Mutating a helical minibinder against the ribonuclease P protein component

The target is the ribonuclease P protein component from a Bacillota bacterium: MKREQRLTRREDFRRVYRNGSIKFGRYLVVHLLPVTDGSTKVGISVSKKVGNAVVRNRVKRRLREIVRLNWEQLPERHYVVFGAKAKSRYASHQQLQADFHQLLKV

The starting design is a minibinder of 86 residues: QKKKIKFFIKKLKKIAKKLKKLKKKKKKGKSKKKIEDALSFIQMILAQLEEILEDVEKGEDEETVEDKFEYARDLIKDYIEEILEQ

Here is the predicted structure of the unmutated complex.
Amino acid sequence: MKREQRLTRREDFRRVYRNGSIKFGRYLVVHLLPVTDGSTKVGISVSKKVGNAVVRNRVKRRLREIVRLNWEQLPERHYVVFGAKAKSRYASHQQLQADFHQLLKV
Amino acid sequence: QKKKIKFFIKKLKKIAKKLKKLKKKKKKGKSKKKIEDALSFIQMILAQLEEILEDVEKGEDEETVEDKFEYARDLIKDYIEEILEQ
Repeated sequence: MKREQRLTRREDFRRVYRNGSIKFGRYLVVHLLPVTDGSTKVGISVSKKVGNAVVRNRVKRRLREIVRLNWEQLPERHYVVFGAKAKSRYASHQQLQADFHQLLKV
Repeated sequence: QKKKIKFFIKKLKKIAKKLKKLKKKKKKGKSKKKIEDALSFIQMILAQLEEILEDVEKGEDEETVEDKFEYARDLIKDYIEEILEQ
């Protein structure tokens, strides 16, 4: 993901959690907040249940790659937060990608 | 399962009420900011739990409801653990 595509500010994560809609997948959860004054940005949150820092960073890295390769599937003008659930530690790339597509289908 | 969700909501509302009182005692500084962050996070979890209760009333299946409830519990647990490690 490009630096400007990343949701990084704590206030923005709080806005998304408080005001956004939520969809549940097998491995991932997605939070979606429409925004009128910006471009789409993506944040990634990995649960501590996933594992230690090494494991969590691996899951985060996999999710960033899926988002980068499938950017066109994200809704326009949204703040998007992906939450990785404990099961995501054991998911294959294909399983995470399938979950990603299911969560974002119209 | 509806009873468990309602009980958890009641517990979080009590915590939020205590934090609001503690916030009033603090004028400014890092402690007030941490209380505000905690309140904001708890309010987000409460909103998720209320949506789950609506899902139950709409006839959502028990496994889906439990998955959503577990996610909400995991989020608040991870948040509390982060605060305590600081």

The target site has a strand surface carrying Ile22, Phe24, Val29 and His31, alongside a helix carrying Arg10, Arg14, Tyr17 and Arg18. Target Lys49, Lys85 and Lys87 add further positive charge. The binder presents its second and third helices, initially with its Met44 against target Tyr17 and Arg18, its Tyr71 on the strands, and several acidic side chains paired with basic target residues.

All structures and outcomes here are computed predictions, and none comes from an assay. Each candidate is built from, and compared with, the best design so far, called the incumbent.

Candidate 1 carries L39I and M44N, both in helix 2. Binder Leu39 has no lasting contact with the target, while Met44 rests against target Tyr17 and Arg18. Predicted affinity for the pair is improved, and both mutations are carried forward. Ile39 also stays out of the interface, but Asn44 hydrogen-bonds to the target backbone at Tyr17 and Gly20. Binder Phe41 gains contact with target Tyr17, binder Asp37 moves from target Arg14 to Arg18, and binder Tyr71 leaves target Ile22. A short amide satisfying exposed backbone groups is the likely benefit, though neither mutation is tested alone.

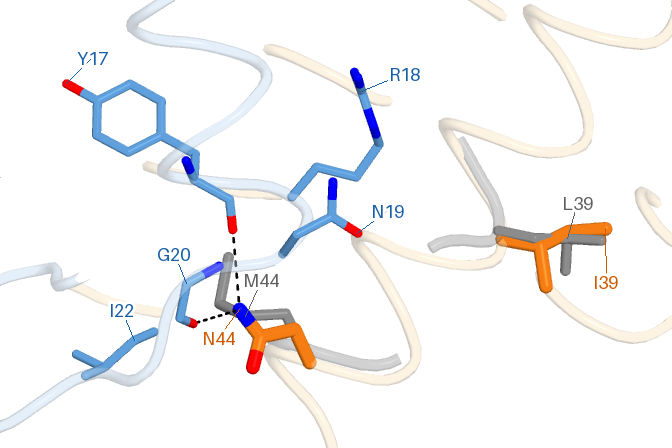
M44N and L39I near target Tyr17, Arg18 and Gly20, with the old binder laid onto the new pose, old side chains in gray, new ones in orange and target residues in blue. These views use one predicted model apiece and draw its polar contacts as dashes; only those that persist from model to model count as bonds in the text.

Candidate 2 combines F41N in helix 2 with L75G in helix 3. Binder Phe41 lies against target Tyr17 and Arg18, and binder Leu75 meets the same tyrosine. The mutations greatly weaken predicted binding, and the incumbent stays. The variant cannot be placed reliably on the target, so there are no new contacts to read. Both changes remove nonpolar cover from target Tyr17, and glycine may also destabilize the helix.

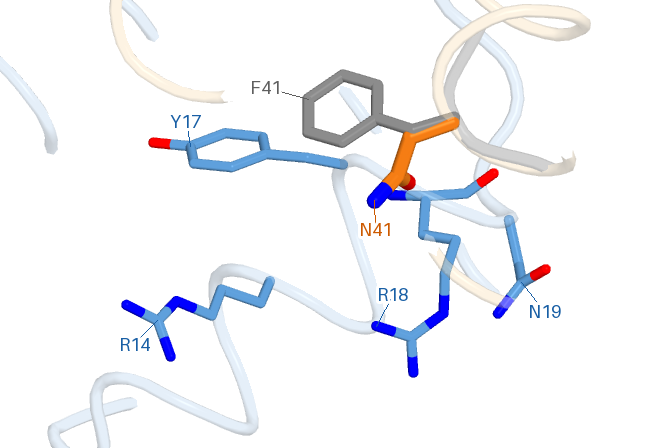
F41N laid onto the earlier design's pose, with target Arg14, Tyr17, Arg18 and Asn19.

Candidate 3 makes Y71Q and R73Y in helix 3. Binder Tyr71 sits on target Phe24, Val29 and His31 and hydrogen-bonds to that histidine, while binder Arg73 lies near the like charge of target Lys49. In this variant, modelled recognition of the target is far poorer than in the incumbent. No dependable bound arrangement emerges. Losing the ring on the strand surface probably costs more than any relief of repulsion returns, although the two effects are not separated.

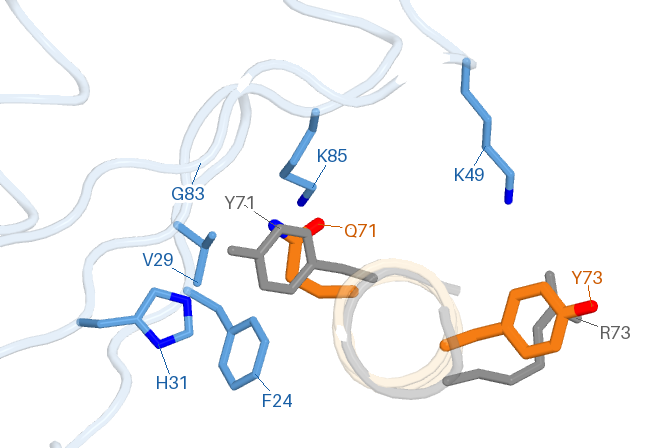
Y71Q and R73Y with target Phe24, Val29, His31 and Lys49.

Candidate 4 is built with D37Y and S40F in helix 2. Binder Asp37 forms a salt bridge with target Arg18, close to the acidic target Glu11, and binder Ser40 also touches that arginine. It is predicted to be much the weaker binder. Its position on the target is uncertain. Two large rings may crowd target Arg18 while depriving it of a charge partner.

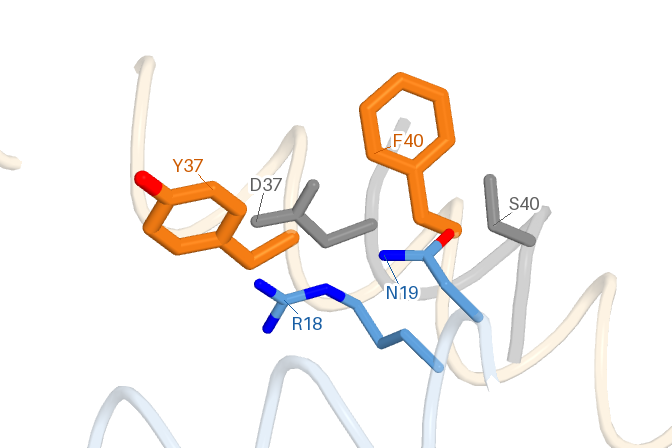
D37Y and S40F with target Arg18 and Asn19.

Candidate 5 is the single mutation D67A in helix 3, where binder Asp67 leans on target Lys85. Computed affinity for D67A is reduced, and the aspartate stays. Ala67 only grazes the lysine. The loss belongs to this position alone, and it suggests that the reach and negative charge of aspartate are useful beside target Lys85.

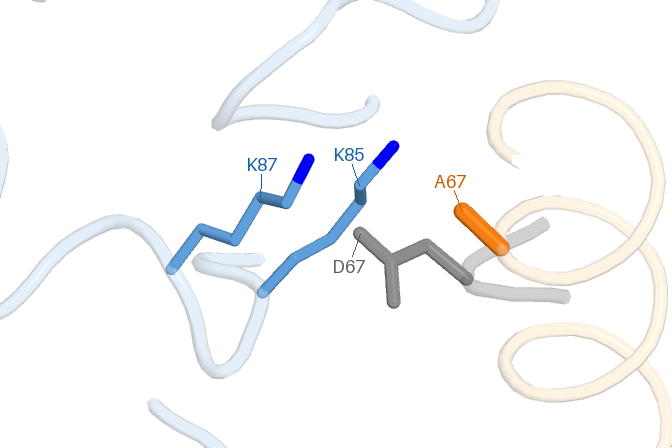
D67A with target Lys85 and Lys87.

Candidate 6 pairs D37G with Y71K. Binder Asp37 is a charge partner of target Arg18, and binder Tyr71 covers target Phe24, Val29 and His31. The pair sharply weakens predicted binding. The model settles on no credible complex. Lysine would bring positive charge to a largely nonpolar patch on an already basic protein, and glycine gives up both a salt bridge and helix propensity, so either could be responsible.

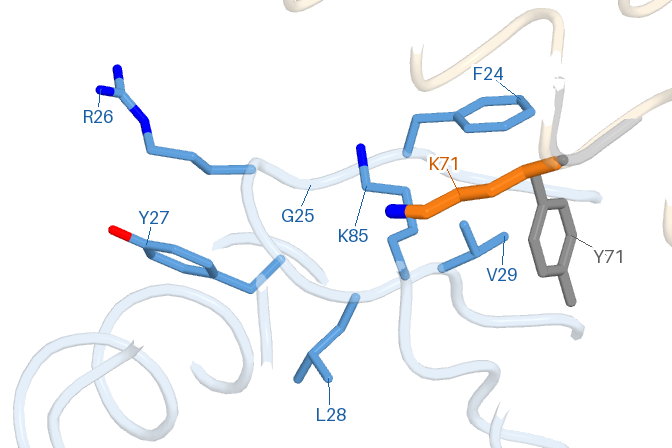
Y71K laid onto the earlier design's pose, with target residues including Phe24, Arg26, Val29 and Lys85.

Candidate 7 introduces F41Q and N44Q, about a turn apart in helix 2. Binder Phe41 contacts target Tyr17 and Arg18, and binder Asn44 bonds to the backbone of target Tyr17 and Gly20. Predicted recognition is far poorer than in the incumbent. No trustworthy placement results. As in candidate 2, a polar amide replaces a hydrophobic group at position 41, which hints that target Tyr17 needs a nonpolar neighbour, but each case includes a second mutation.

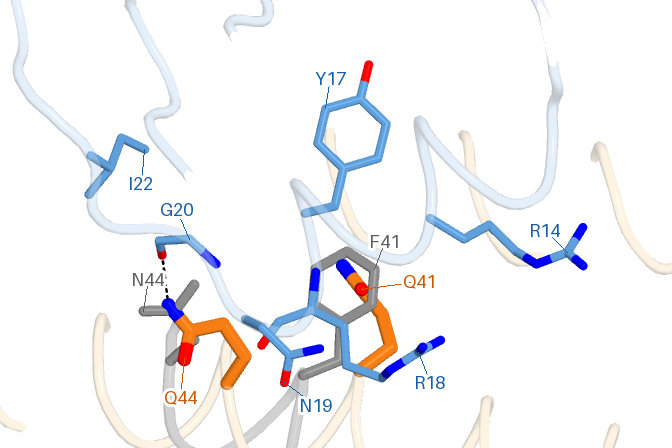
N44Q and F41Q with target Tyr17, Arg18, Gly20 and Ile22.

Candidate 8 takes N44Q together with D74N. Binder Asn44 holds the target backbone at Tyr17 and Gly20, while Asp74, in binder helix 3, makes a salt bridge with target Lys49. This variant is computed to be the weaker binder. The pose shifts, with Gln44 bonding to the backbone of target Gly20 and Ile22, and binder Asp37 losing its hold on target Arg18. Asn74 hardly reaches target Lys49. The longer amide may pull the helix out of register, and neutralizing position 74 probably adds to the cost.

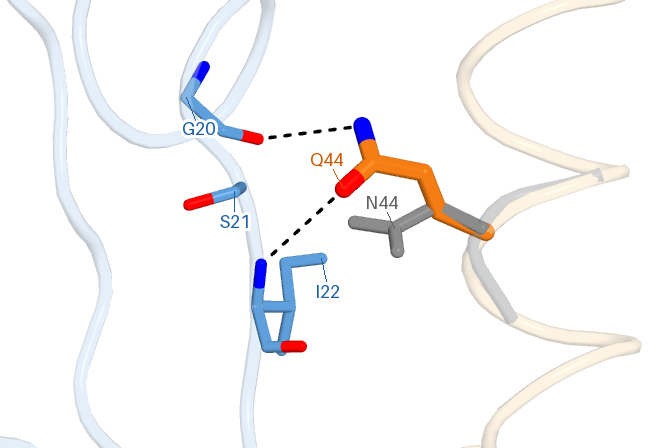
N44Q with target Gly20, Ser21 and Ile22, the old binder laid onto the new pose.

Candidate 9 carries N44W and L75F. Both original binder residues meet target Tyr17, Asn44 through a backbone hydrogen bond and Leu75 through packing. Predicted affinity for the pair is severely compromised. The bound geometry is left unresolved. A plausible reading is that the space around target Tyr17 cannot take this much added bulk, and that tryptophan cannot reproduce the amide's hydrogen bonds.

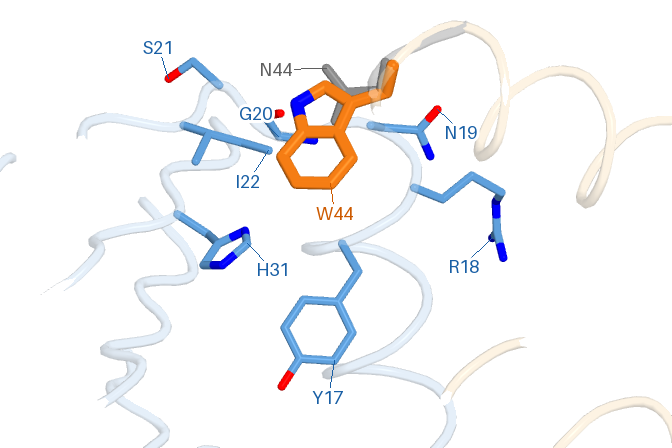
N44W laid onto the earlier design's pose, with target Tyr17 through Ile22 and His31.

Candidate 10 makes E70D and E82K in helix 3. Binder Glu70 forms a salt bridge with target Lys49, and binder Glu82 forms one with target Arg14. These mutations greatly weaken modelled binding. Asp70 keeps only marginal contact with the lysine, and Lys82 finds no stable partner. Shortening one acid and reversing the other's charge appears to undo useful ion pairs along this helix, with the share of each unknown.

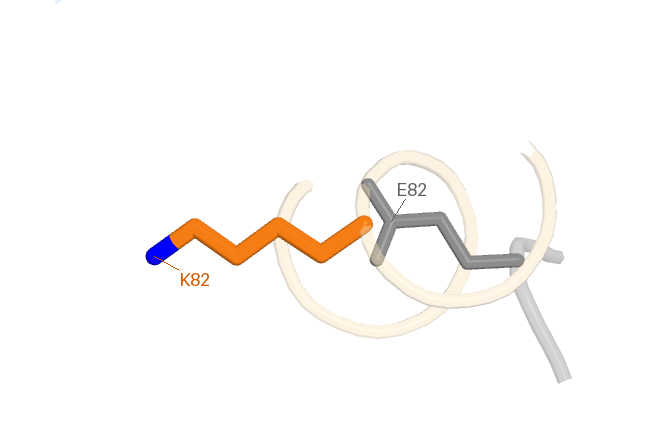
E82K with the old binder laid onto the new pose and no target residue near enough to draw.

Candidate 11 combines N44H with E63K. Binder Asn44 bonds to the backbone of target Tyr17 and Gly20, and Glu63, in binder helix 3, pairs with target Lys87. Recognition of the target is predicted to be much poorer than in the incumbent. His44 keeps those backbone bonds, adds one to target Arg18 and rests against target Arg18 and Asn19. Lys63, however, now faces a like charge in target Lys87. Turning attraction into repulsion is the more evident liability, although histidine's extra contacts do not show that it is harmless.

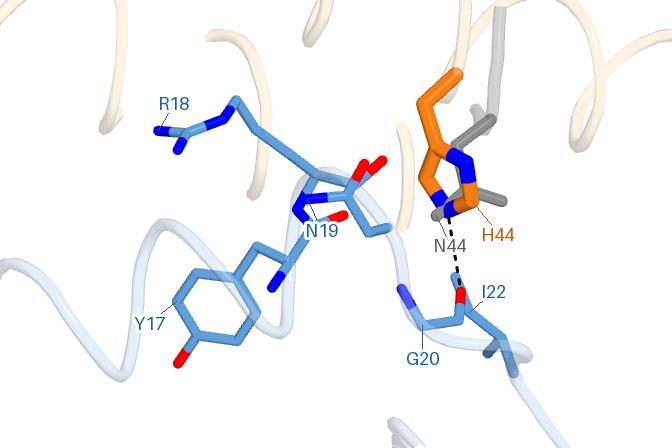
N44H with target Tyr17, Arg18, Asn19 and Gly20.

Candidate 12 is built with Y71F and R73L. Binder Tyr71 lies on the target strands and hydrogen-bonds to target His31, and binder Arg73 is near target Lys49. The variant is expected to be by far the weaker binder. It has no reliable docked position. Phenylalanine keeps the ring, so the tyrosine hydroxyl may matter. Yet candidate 3 also replaces Arg73, and that arginine could have a role that its contacts do not reveal.

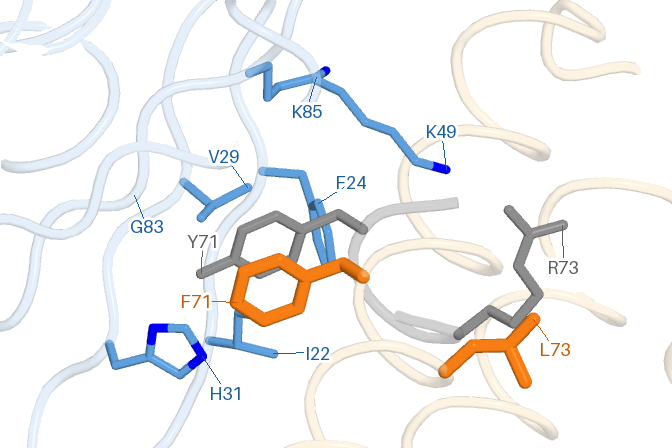
Y71F and R73L with target Phe24, Val29, His31 and Lys49.

Candidate 13 introduces S40A in helix 2 and K68N in helix 3. Binder Ser40 touches target Arg18, and binder Lys68 lies against target Phe24. Computed affinity for the pair is improved, and this becomes the incumbent. Ala40 and Asn68 preserve those contacts, and Asn68 adds a hydrogen bond to target Lys85. Exchanging a positive charge for a hydrogen-bond acceptor should suit that lysine, and alanine favors a helix more than serine does. Either or both may supply the gain.

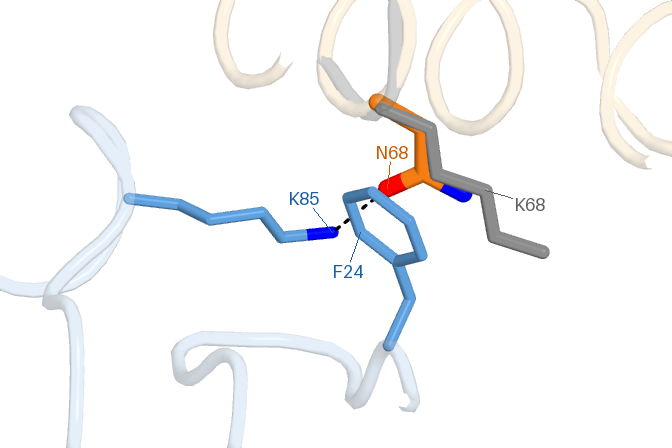
K68N with target Phe24 and Lys85.

Candidate 14 carries F41M and N68H. Binder Phe41 rests on target Tyr17 and Arg18, while binder Asn68 touches target Phe24 and bonds to target Lys85. The pair substantially weakens predicted binding, by a wide margin, and is dropped. Met41 and His68 keep the same partners, so the local contacts do not explain the result. Elsewhere, binder Glu70 loses its salt bridge to target Lys49, and binder Tyr71 trades target Phe24 for Lys85, as binder Ile52 picks up Phe24. The larger ring at position 68 may disturb how helix 3 sits.

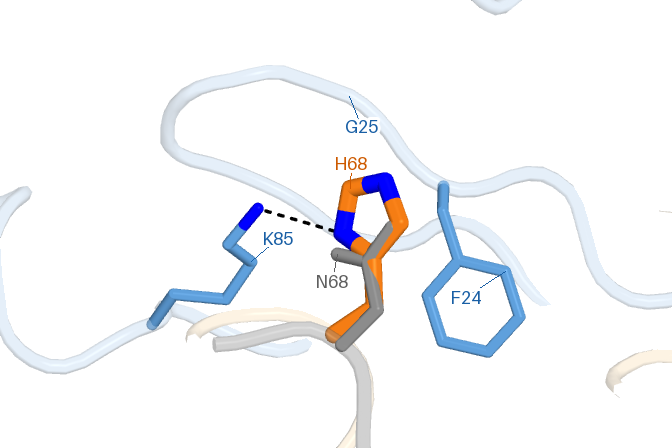
N68H with target Phe24, Gly25 and Lys85.

Candidate 15 makes I52N in helix 2 and E63S in helix 3. Binder Ile52 just brushes target Phe24, and binder Glu63 lies along target Lys87 in a salt bridge. Modelled recognition is far poorer than in the incumbent. Neither new side chain holds a consistent contact, and binder Tyr71 again leaves target Phe24 for Lys85. Together with candidate 11, this points to a useful acid at position 63, though losing a hydrophobic residue at 52 may also count.

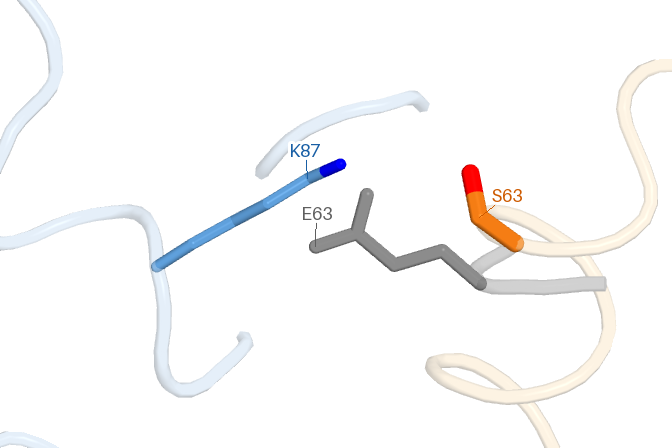
E63S with target Lys87.

Candidate 16 is built with F41L alone, replacing the binder ring that lies against target Tyr17 and Arg18. It is predicted to be the stronger binder and becomes the incumbent. Leu41 keeps both contacts. Binder Ile52 now settles onto target Phe24, and binder Tyr79 gains packing and a hydrogen bond with target Arg18. A compact, branched hydrophobic side chain seems to let the helices seat more closely. Aromaticity is evidently unnecessary here, and the methionine in candidate 14 may have been too flexible or let down by its companion mutation.

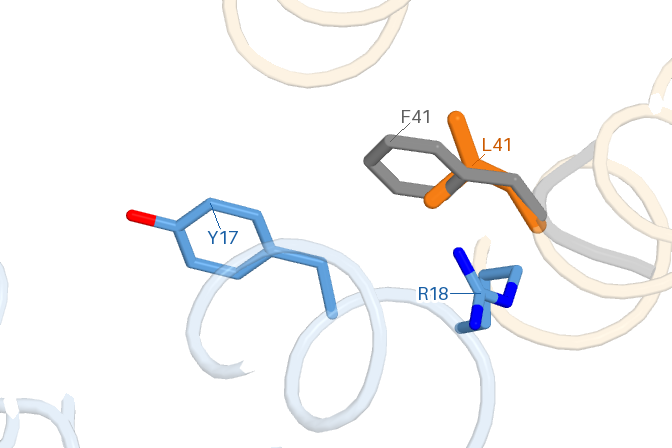
F41L with target Tyr17 and Arg18.

Candidate 17 combines Y79F and E85N in helix 3. Binder Tyr79 lies against target Arg14 and Arg18 and hydrogen-bonds to the latter, while binder Glu85 has no persistent contact in the incumbent. Predicted affinity for the pair is reduced, and neither is kept. Phe79 retains the packing without the hydrogen bond, and Asn85 remains unengaged. The missing hydroxyl is the likeliest cause, though removing a negative charge could also lessen long-range attraction to this basic target.

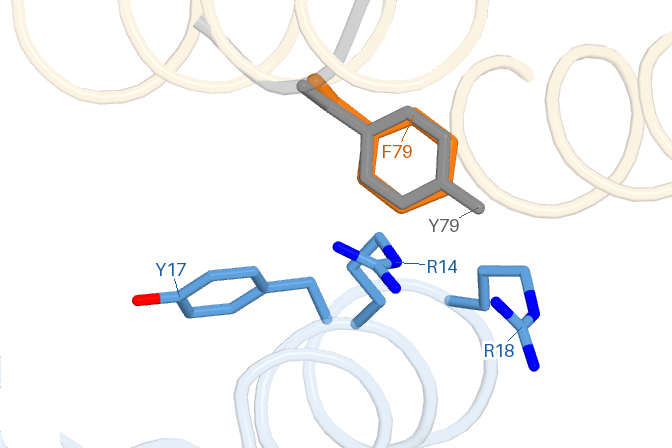
Y79F with target Arg14, Tyr17 and Arg18.

Candidate 18 carries D37E and Q48T in helix 2. Binder Asp37 forms a salt bridge with target Arg18 near target Glu11, and binder Gln48 touches target Ile22 and Phe24. The mutations strengthen predicted binding, and both are kept. Glu37 has the same partners as the aspartate, Thr48 contacts only target Phe24, and binder Lys33 is no longer close to target Arg18. Relief of that repulsion may help, but it also occurs in several candidates that fare worse. Glutamate's longer reach and greater helix propensity are other possibilities, and the contacts do not settle the matter.

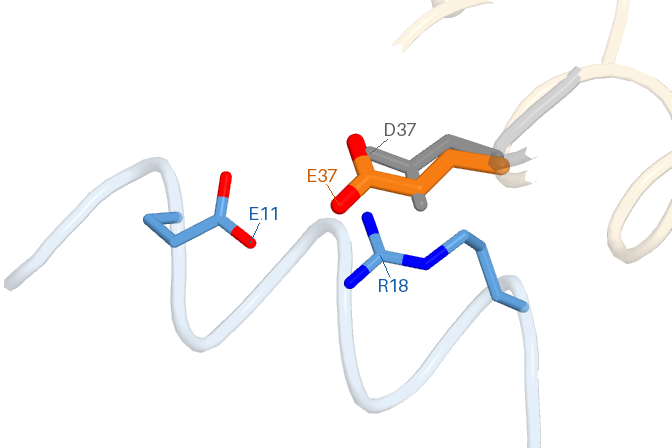
D37E with target Glu11 and Arg18.

Candidate 18 is the best design overall, carrying D37E, L39I, S40A, F41L, M44N, Q48T and K68N. It is predicted to bind far better than the starting design, and its interface is modelled with confidence.

Its sequence is: QKKKIKFFIKKLKKIAKKLKKLKKKKKKGKSKKKIEEAIALIQNILATLEEILEDVEKGEDEETVEDNFEYARDLIKDYIEEILEQ

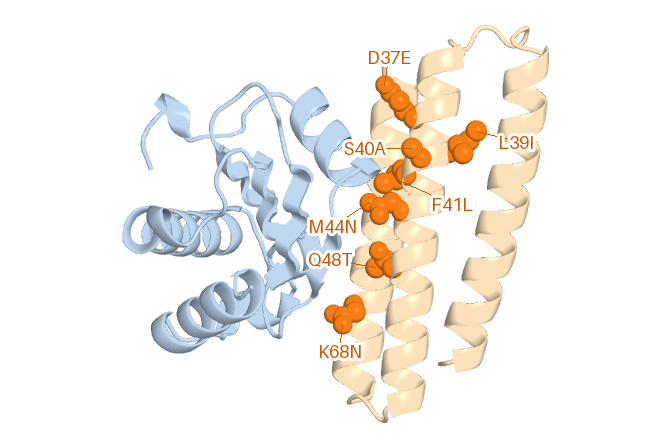
The whole final complex, with the target in pale blue, the binder in pale orange and the side chains that differ from the start as orange spheres.

Around target Tyr17 and Arg18, the predictions favor compact side chains on binder helix 2: a small residue at 40, leucine at 41, and asparagine at 44 to hydrogen-bond with the target backbone. An acid at 37, leucine at 75 and tyrosine at 79 complete this part of the binder's surface. On the target strands, they favor binder Tyr71, with its ring on target Phe24 and Val29 and a hydrogen bond to target His31. Binder Thr48, Ile52 and Asn68 also gather around target Phe24.

The predictions also favor acids facing the target's basic residues: binder Glu63 for target Lys87, Asp67 for target Lys85, Glu70 and Asp74 for target Lys49, and Glu82 for target Arg10 and Arg14. They disfavor variants that shorten, neutralize or reverse these acids, put polar residues at 41, add bulky rings at 37, 40 or 44, place glycine in the contact helices, or replace Tyr71 and Arg73. Only the preferences for Leu41 over phenylalanine and Asp67 over alanine rest on single mutations, and the others are inferred from paired changes.